Researcher: What surface does this minibinder cover?

Modeller: A largely nonpolar patch formed by a helix, a neighbouring strand and a loop on a DNA-binding Lrp family transcriptional regulator from Burkholderiales. All structures and changes in binding here are computed, not measured.

Researcher: The target sequence is: MLGFELEAFVQVSMRNDQENWHERFAEAVRDWPEVVGAFVVTGETHYLLRVLAHNLKHYSDFVLQRLYKAPGVMDIRSNIVLQTLKVDSGVPVALVTKSSSHGTAHNDR

The starting binder is: SLEEFYEELAEELIEYAKEAGKKPQDKKAVFAAKLKLQMLEQLVEKLDDEELRIRAQILAEYVREVLPDNKEIQKIVEEILKKLQ

Folding the sequences together gives this model.
């Protein structure tokens, strides 16, 4: 109960009938603790959000009470993570070799 | 577990679909039902358990009956049923 048990990647499509929809949406997203990553992406959807929630109820409430009501949002599609195959480690260890202060050098590939 | 996630999803989908059926012109109510139905569509791609696949089919058919006039909902239902064949 104390942790986040649901992770989702959320595709958000925006209306294009006002020029400032994207700025207003970006400002709103900054205030949402459930959103742990937000990206402008290529393709027909405009944003990809990484969302963490305690459970499905929490996720549903977040979408219906916040995301659905956000400025300029036209459509929302959720991809729920069923299994994590590889955790995000930030900087890949195998690729951090050329400017390392540890004196270990590897060819950057 | 996958079964526990399915049970939570099914409970919410039934509730949202019933509400949307009472107010089929309410965009928020219909959106809430659609949100859950799309999650079901994605989930059935990963269901190997025959009992869960049968439950998912029954659930999709229920949504079809509750929201018979919504073309977008019906399209998603048909995709779910196709994936369960």
């Amino acid at each position: 109960m104390l942790g986040f048990e649901l992770e989702a990647f959320v595709q958000v499509s925006m209306r294009n009938d006002q020029e400032n929809w994207h700025e207003r949406f970006a400002e709103a997203v900054r205030d949402w603790p459930e959103v742990v990553g937000a990206f402008v992406v290529t393709g027909e959807t405009h944003y990809l959000l990484r969302v963490l929630a305690h459970n499905l109820k929490h996720y549903s409430d977040f979408v219906l009470q916040r995301l659905y009501k956000a400025p300029g949002v036209m459509d929302i599609r959720s991809n729920i993570v069923l299994q994590t195959l590889k955790v995000d480690s930030g900087v890949p260890v195998a690729l951090v070799t050329k400017s390392s202060s540890h004196g270990t050098a590897h060819n950057d590939r | 577990s996958l079964e526990e996630f399915y049970e939570e999803l099914a409970e919410e989908l039934i509730e949202y679909a019933k509400e949307a059926g009472k107010k089929p012109q309410d965009k928020k109510a219909v959106f809430a039902a659609k949100l859950k139905l799309q999650m079901l569509e994605q989930l059935v791609e990963k269901l190997d358990d025959e009992e869960l696949r049968i439950r998912a089919q029954i659930l999709a058919e229920y949504v079809r009956e509750v929201l018979p006039d919504n073309k977008e909902i019906q399209k998603i239902v048909e995709e779910i049923l196709k994936k369960l064949q």

What does F31L/M39I, in the binder's second helix, do?

Modeller: Predicted affinity is about unchanged, so the start remains the running best. Leu31 keeps target Leu64 and Tyr68 but loses Val63 and Ile76, while Ile39 retains only target Ile80. New contacts elsewhere, including binder Glu8 with target Leu56, may compensate.

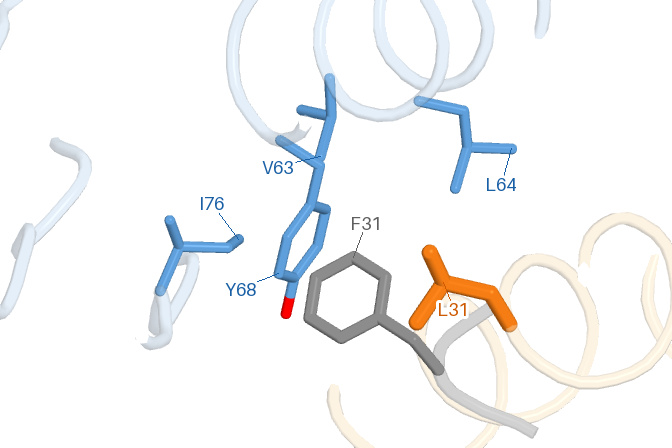
F31L beside target Val63, Leu64, Tyr68 and Ile76, with the old side chain gray, the new one orange and target residues blue. Dashes in these pictures mark polar contacts in a single prediction; some don't hold up in repeat predictions, and the text doesn't count them.

Researcher: And M39Y alone?

Modeller: It is predicted to bind far more weakly. Binder Met39 lies against target Leu56, Tyr59 and Ile80, where a rigid ring may not fit. That is inference, since this candidate cannot be placed reliably.

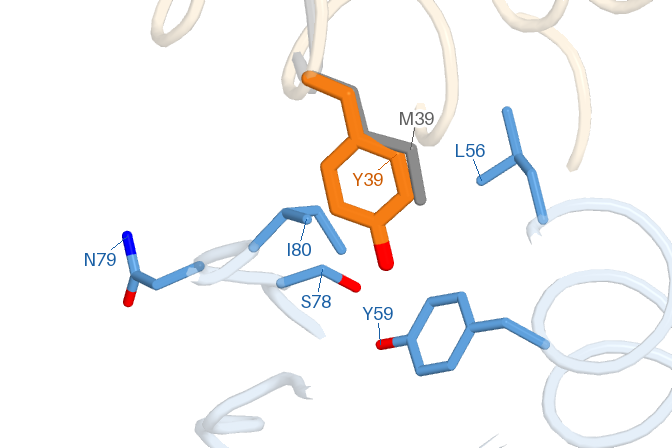
M39Y laid onto the earlier design's pose, near target Leu56, Tyr59 and Ile80.

Researcher: What about L2Y/Y16R/F31L, spanning the first and second helices?

Modeller: Predicted affinity falls sharply, with no dependable bound structure. Binder Leu2 and Tyr16 originally cover target Leu82 and Leu64, respectively. Disturbing both along with Phe31 may sacrifice too much nonpolar packing.

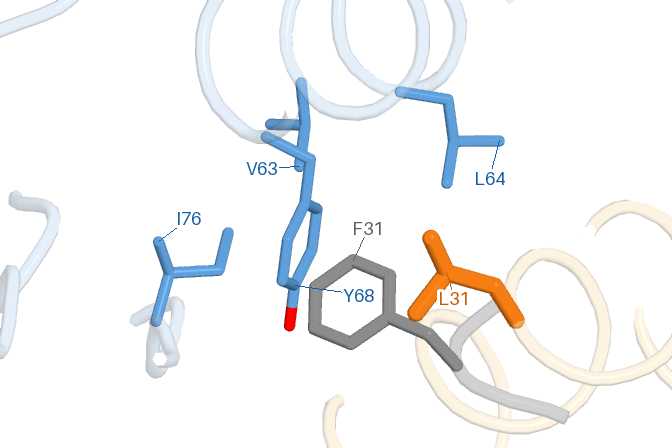
F31L with target Val63, Leu64, Tyr68 and Ile76.

Researcher: How does F31W/Q38E fare?

Modeller: It is predicted to destabilize the complex greatly. Tryptophan may crowd the space binder Phe31 fills, and glutamate adds charge where Gln38 grazes target Ile76. The binding geometry is too uncertain to confirm either idea.

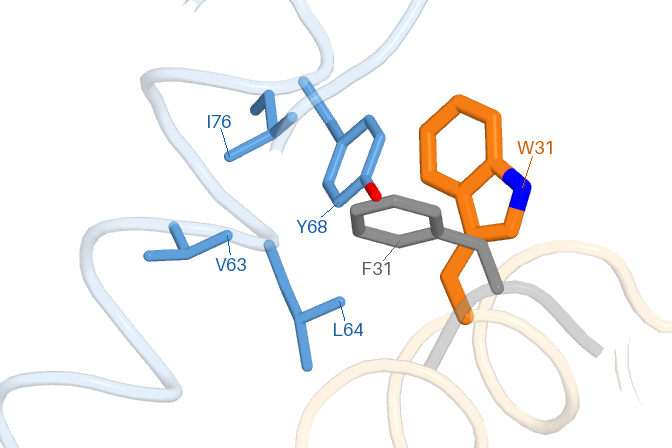
F31W with target Val63, Leu64, Tyr68 and Ile76.

Researcher: And E12S/K28L?

Modeller: This candidate is predicted to bind more tightly and becomes the running best. Binder Lys28 sits against target Tyr68, near the similarly charged Lys69. Leucine keeps Tyr68, adds target Leu64 and presumably relieves repulsion. Ser12 gives up glutamate's hydrogen bond to target Ser60, while binder Glu8 gains contact with target Leu56. Neither edit can be credited separately.

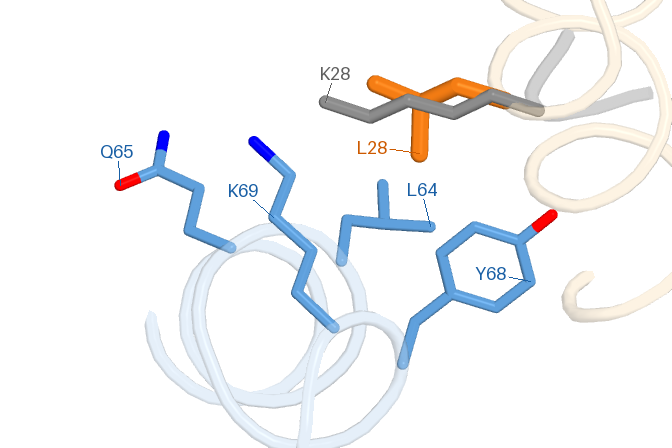
K28L near target Leu64, Tyr68 and Lys69.

Researcher: On that background, what does M39I do?

Modeller: Predicted affinity holds about level, and the running best keeps methionine. Isoleucine trades target Leu56 and Tyr59 for Ser78 while retaining Ile80, so another aliphatic side chain seems acceptable here.

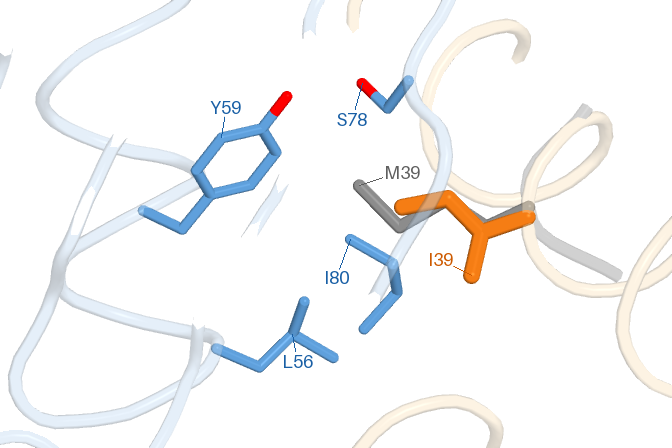
M39I among target Leu56, Tyr59, Ser78 and Ile80.

Researcher: What follows from L9I/Q42E/K46R?

Modeller: A large fall in predicted affinity, even though Glu42 gains a salt bridge to target Arg77 and a hydrogen bond to Asn79. Arg46 still meets target Leu82, but binder Leu43 loses it, and Ile9 scarcely reaches target Leu56. The lost packing may outweigh the polar gains.

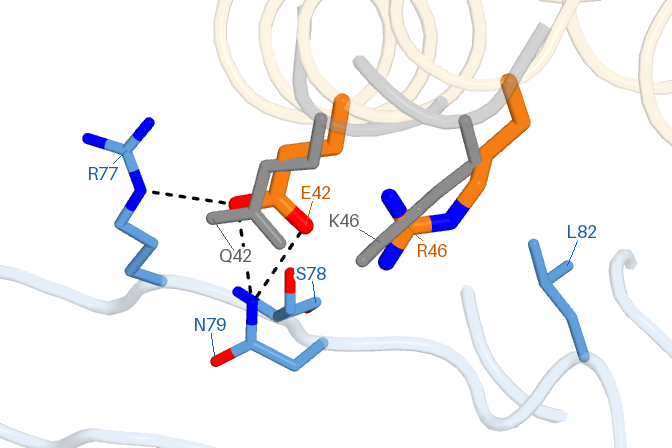
Q42E/K46R beside target Arg77, Asn79 and Leu82.

Researcher: And K36Q, in the second helix?

Modeller: It is expected to enhance affinity and joins the running best. Both side chains hydrogen-bond to target Ser60, and binder Met39 loses target Tyr59, so the contacts do not explain the gain. Removing a positive charge may help.

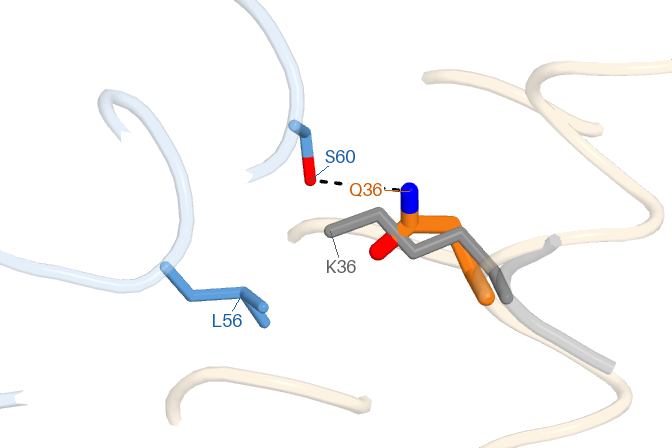
K36Q near target Leu56 and Ser60.

Researcher: How about L35F/Q36G/Q42M?

Modeller: That is predicted to bind much more weakly. Phe35 adds target Tyr59 and Ser60 to leucine's contact with Val63. However, Gly36 loses the hydrogen bond to target Ser60, and Met42 exchanges one to the target's Ser78 backbone for packing against Asn79. Glycine may also loosen the helix.

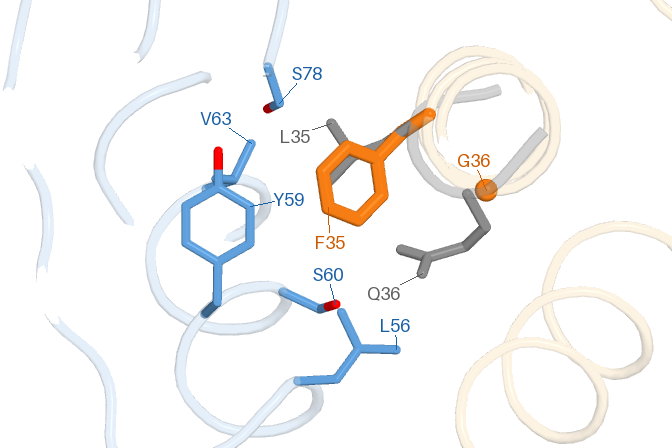
L35F/Q36G with target Tyr59, Ser60 and Val63.

Researcher: What happens with F5V/E8Y/Q42S?

Modeller: Predicted affinity drops steeply, and no trustworthy pose emerges. In the running best, Phe5 rests on target Ile80, while Glu8 and Gln42 hydrogen-bond to the target backbone at Leu56 and Ser78, respectively. The edits may disrupt all three attachments.

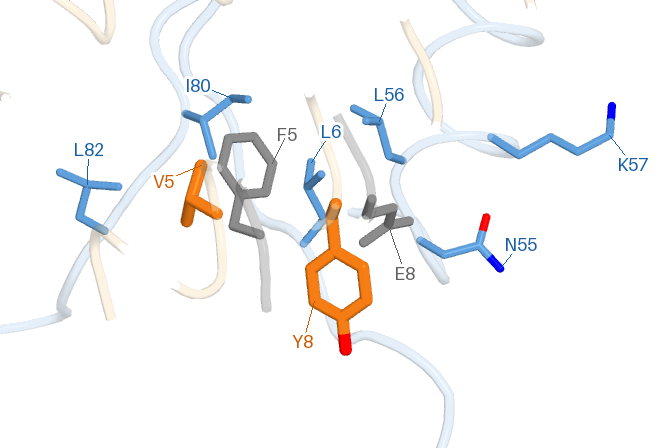
F5V/E8Y near target Leu56, Ile80 and Leu82.

Researcher: And F5Y by itself?

Modeller: It is expected to reduce affinity. Tyr5 touches target Leu82 as well as Ile80, though binder Tyr16 loses target Ser60. The contacts give no clear cause, but a hydroxyl may be costly to bury in this nonpolar spot.

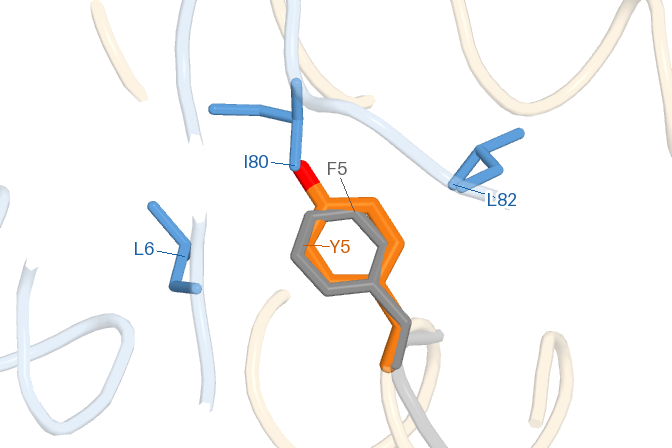
F5Y beside target Leu6, Ile80 and Leu82.

Researcher: What does F31L/K46F do?

Modeller: The pair is predicted to destabilize the complex. Phe46 simply retains lysine's contact with target Leu82. Leu31 loses target Val63 and Ile76, and binder Leu28 loses target Tyr68, suggesting poorer coverage at that end of the patch.

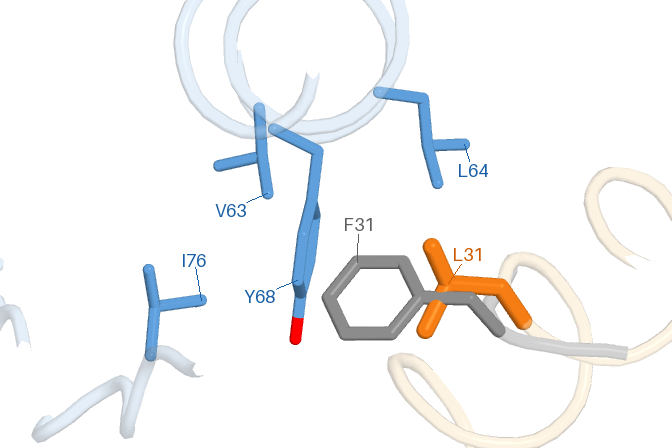
F31L beside target Val63, Leu64, Tyr68 and Ile76.

Researcher: And S12L/K34R/L35W?

Modeller: Predicted affinity rises, making this the running best. Where Leu35 meets only target Val63, Trp35 spans Tyr59, Ser60, Val63, Leu64 and Ser78, and hydrogen-bonds to Ser78. Its broad ring and NH seem suited to bridging helix and strand. Leu12 settles against target Leu56 and Lys57, where serine makes little contact. Arg34 turns a marginal contact with target Asp75 into a salt bridge, though near the positive Arg77. Together these apparently outweigh losses that include binder Gln36's hydrogen bond, but their individual shares are unknown.

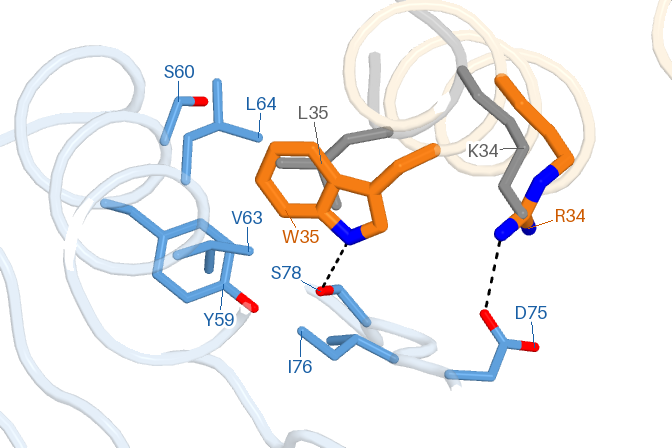
K34R/L35W among target Tyr59, Val63, Asp75 and Ser78.

Researcher: How does L2D/Q36D/M39F compare?

Modeller: It is expected to reduce affinity severely, and its placement is unresolved. Asp2 puts charge where leucine covers target Leu82, Asp36 adds more near target Leu56 and Ser60, and Phe39 replaces a flexible chain lying on target Ser78 and Ile80. Any of these could contribute.

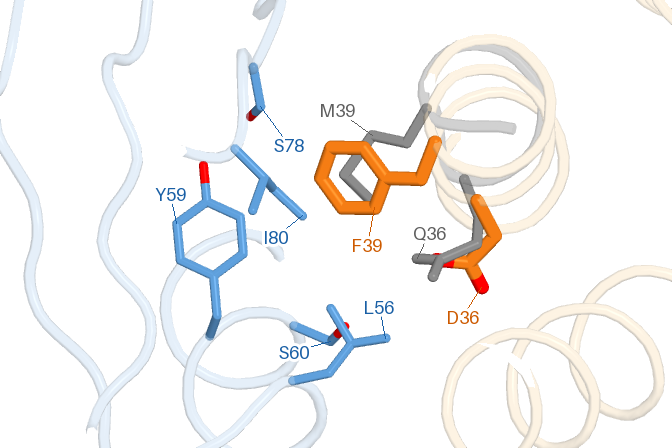
Q36D/M39F near target Leu56, Ser60, Ser78 and Ile80.

Researcher: What about F5W/L12Y, in the first helix?

Modeller: This candidate is predicted to bind far more weakly. Trp5 exchanges target Leu56 for Leu6, while Tyr12 keeps leucine's partners. Binder Glu8 loses its hydrogen bond to the target backbone, perhaps because the larger rings shift the helix.

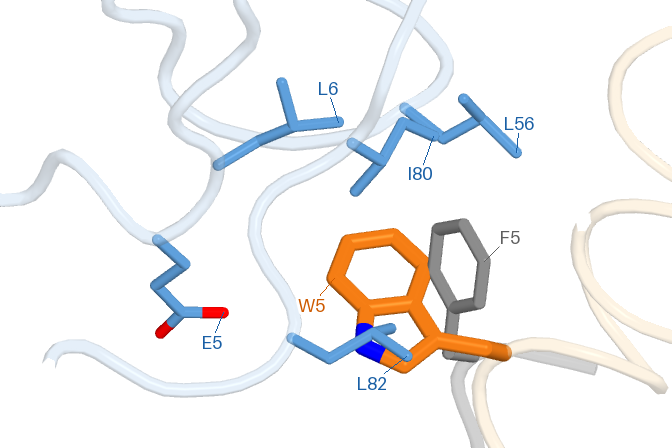
F5W with target Leu6, Leu56, Ile80 and Leu82.

Researcher: And L12F?

Modeller: Predicted affinity falls. Phe12 still meets target Leu56 and Lys57, but binder Phe5 loses target Leu82, and Glu8's hydrogen bond again disappears. A ring here may displace its neighbours.

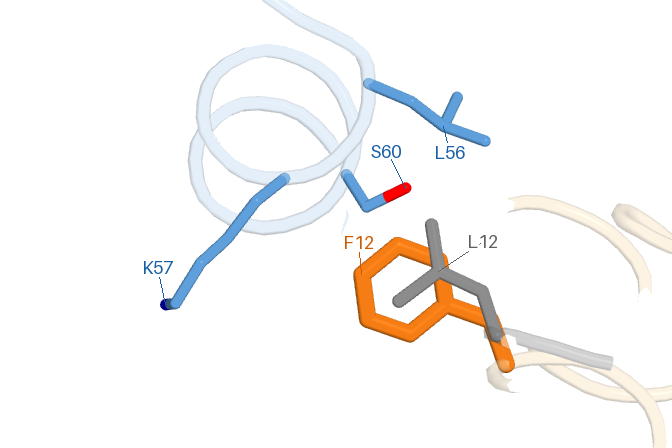
L12F beside target Leu56, Lys57 and Ser60.

Researcher: Which design is best overall?

Modeller: The one carrying E12L/K28L/K34R/L35W/K36Q relative to the start. It is predicted to bind far more tightly than the starting binder, with a confidently modelled interface.

Its sequence is: SLEEFYEELAELLIEYAKEAGKKPQDKLAVFAARWQLQMLEQLVEKLDDEELRIRAQILAEYVREVLPDNKEIQKIVEEILKKLQ

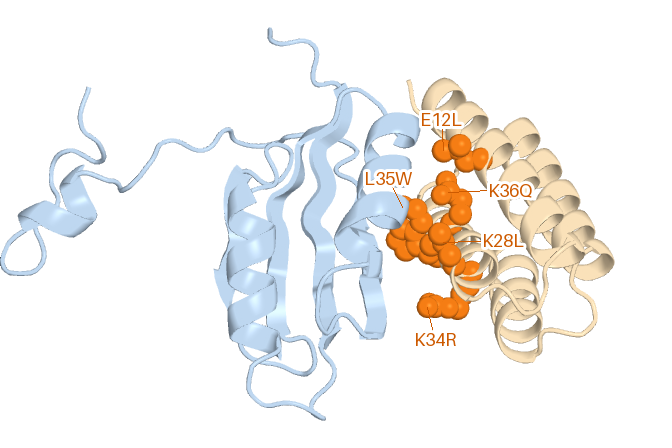
The whole final complex, with the target pale blue, the binder pale orange and side chains that differ from the start as orange spheres.

Researcher: So what does this target want from a binder?

Modeller: The predictions favor well-fitted nonpolar coverage from two helices. On the first, Leu2, Phe5, Leu9 and Leu12 collectively cover target Leu56, Ile80 and Leu82, while Tyr16 meets target Leu64. On the second, Leu28 and Phe31 cover target Leu64 and Tyr68, Trp35 bridges the target's helix and strand, and an aliphatic residue at 39 meets target Ile80.

Around this core, they favor neutral glutamine over lysine at binder position 36. The best design also has Glu8 and Gln42 bonding to the target backbone and Arg34 pairing with target Asp75, though no candidate isolates those contributions.

The predictions disfavor tyrosine at binder positions 5 and 39 and phenylalanine at 12. Less certainly, combined edits argue against positive charge near target Lys69, glycine within the second helix, and giving up nonpolar packing for a salt bridge.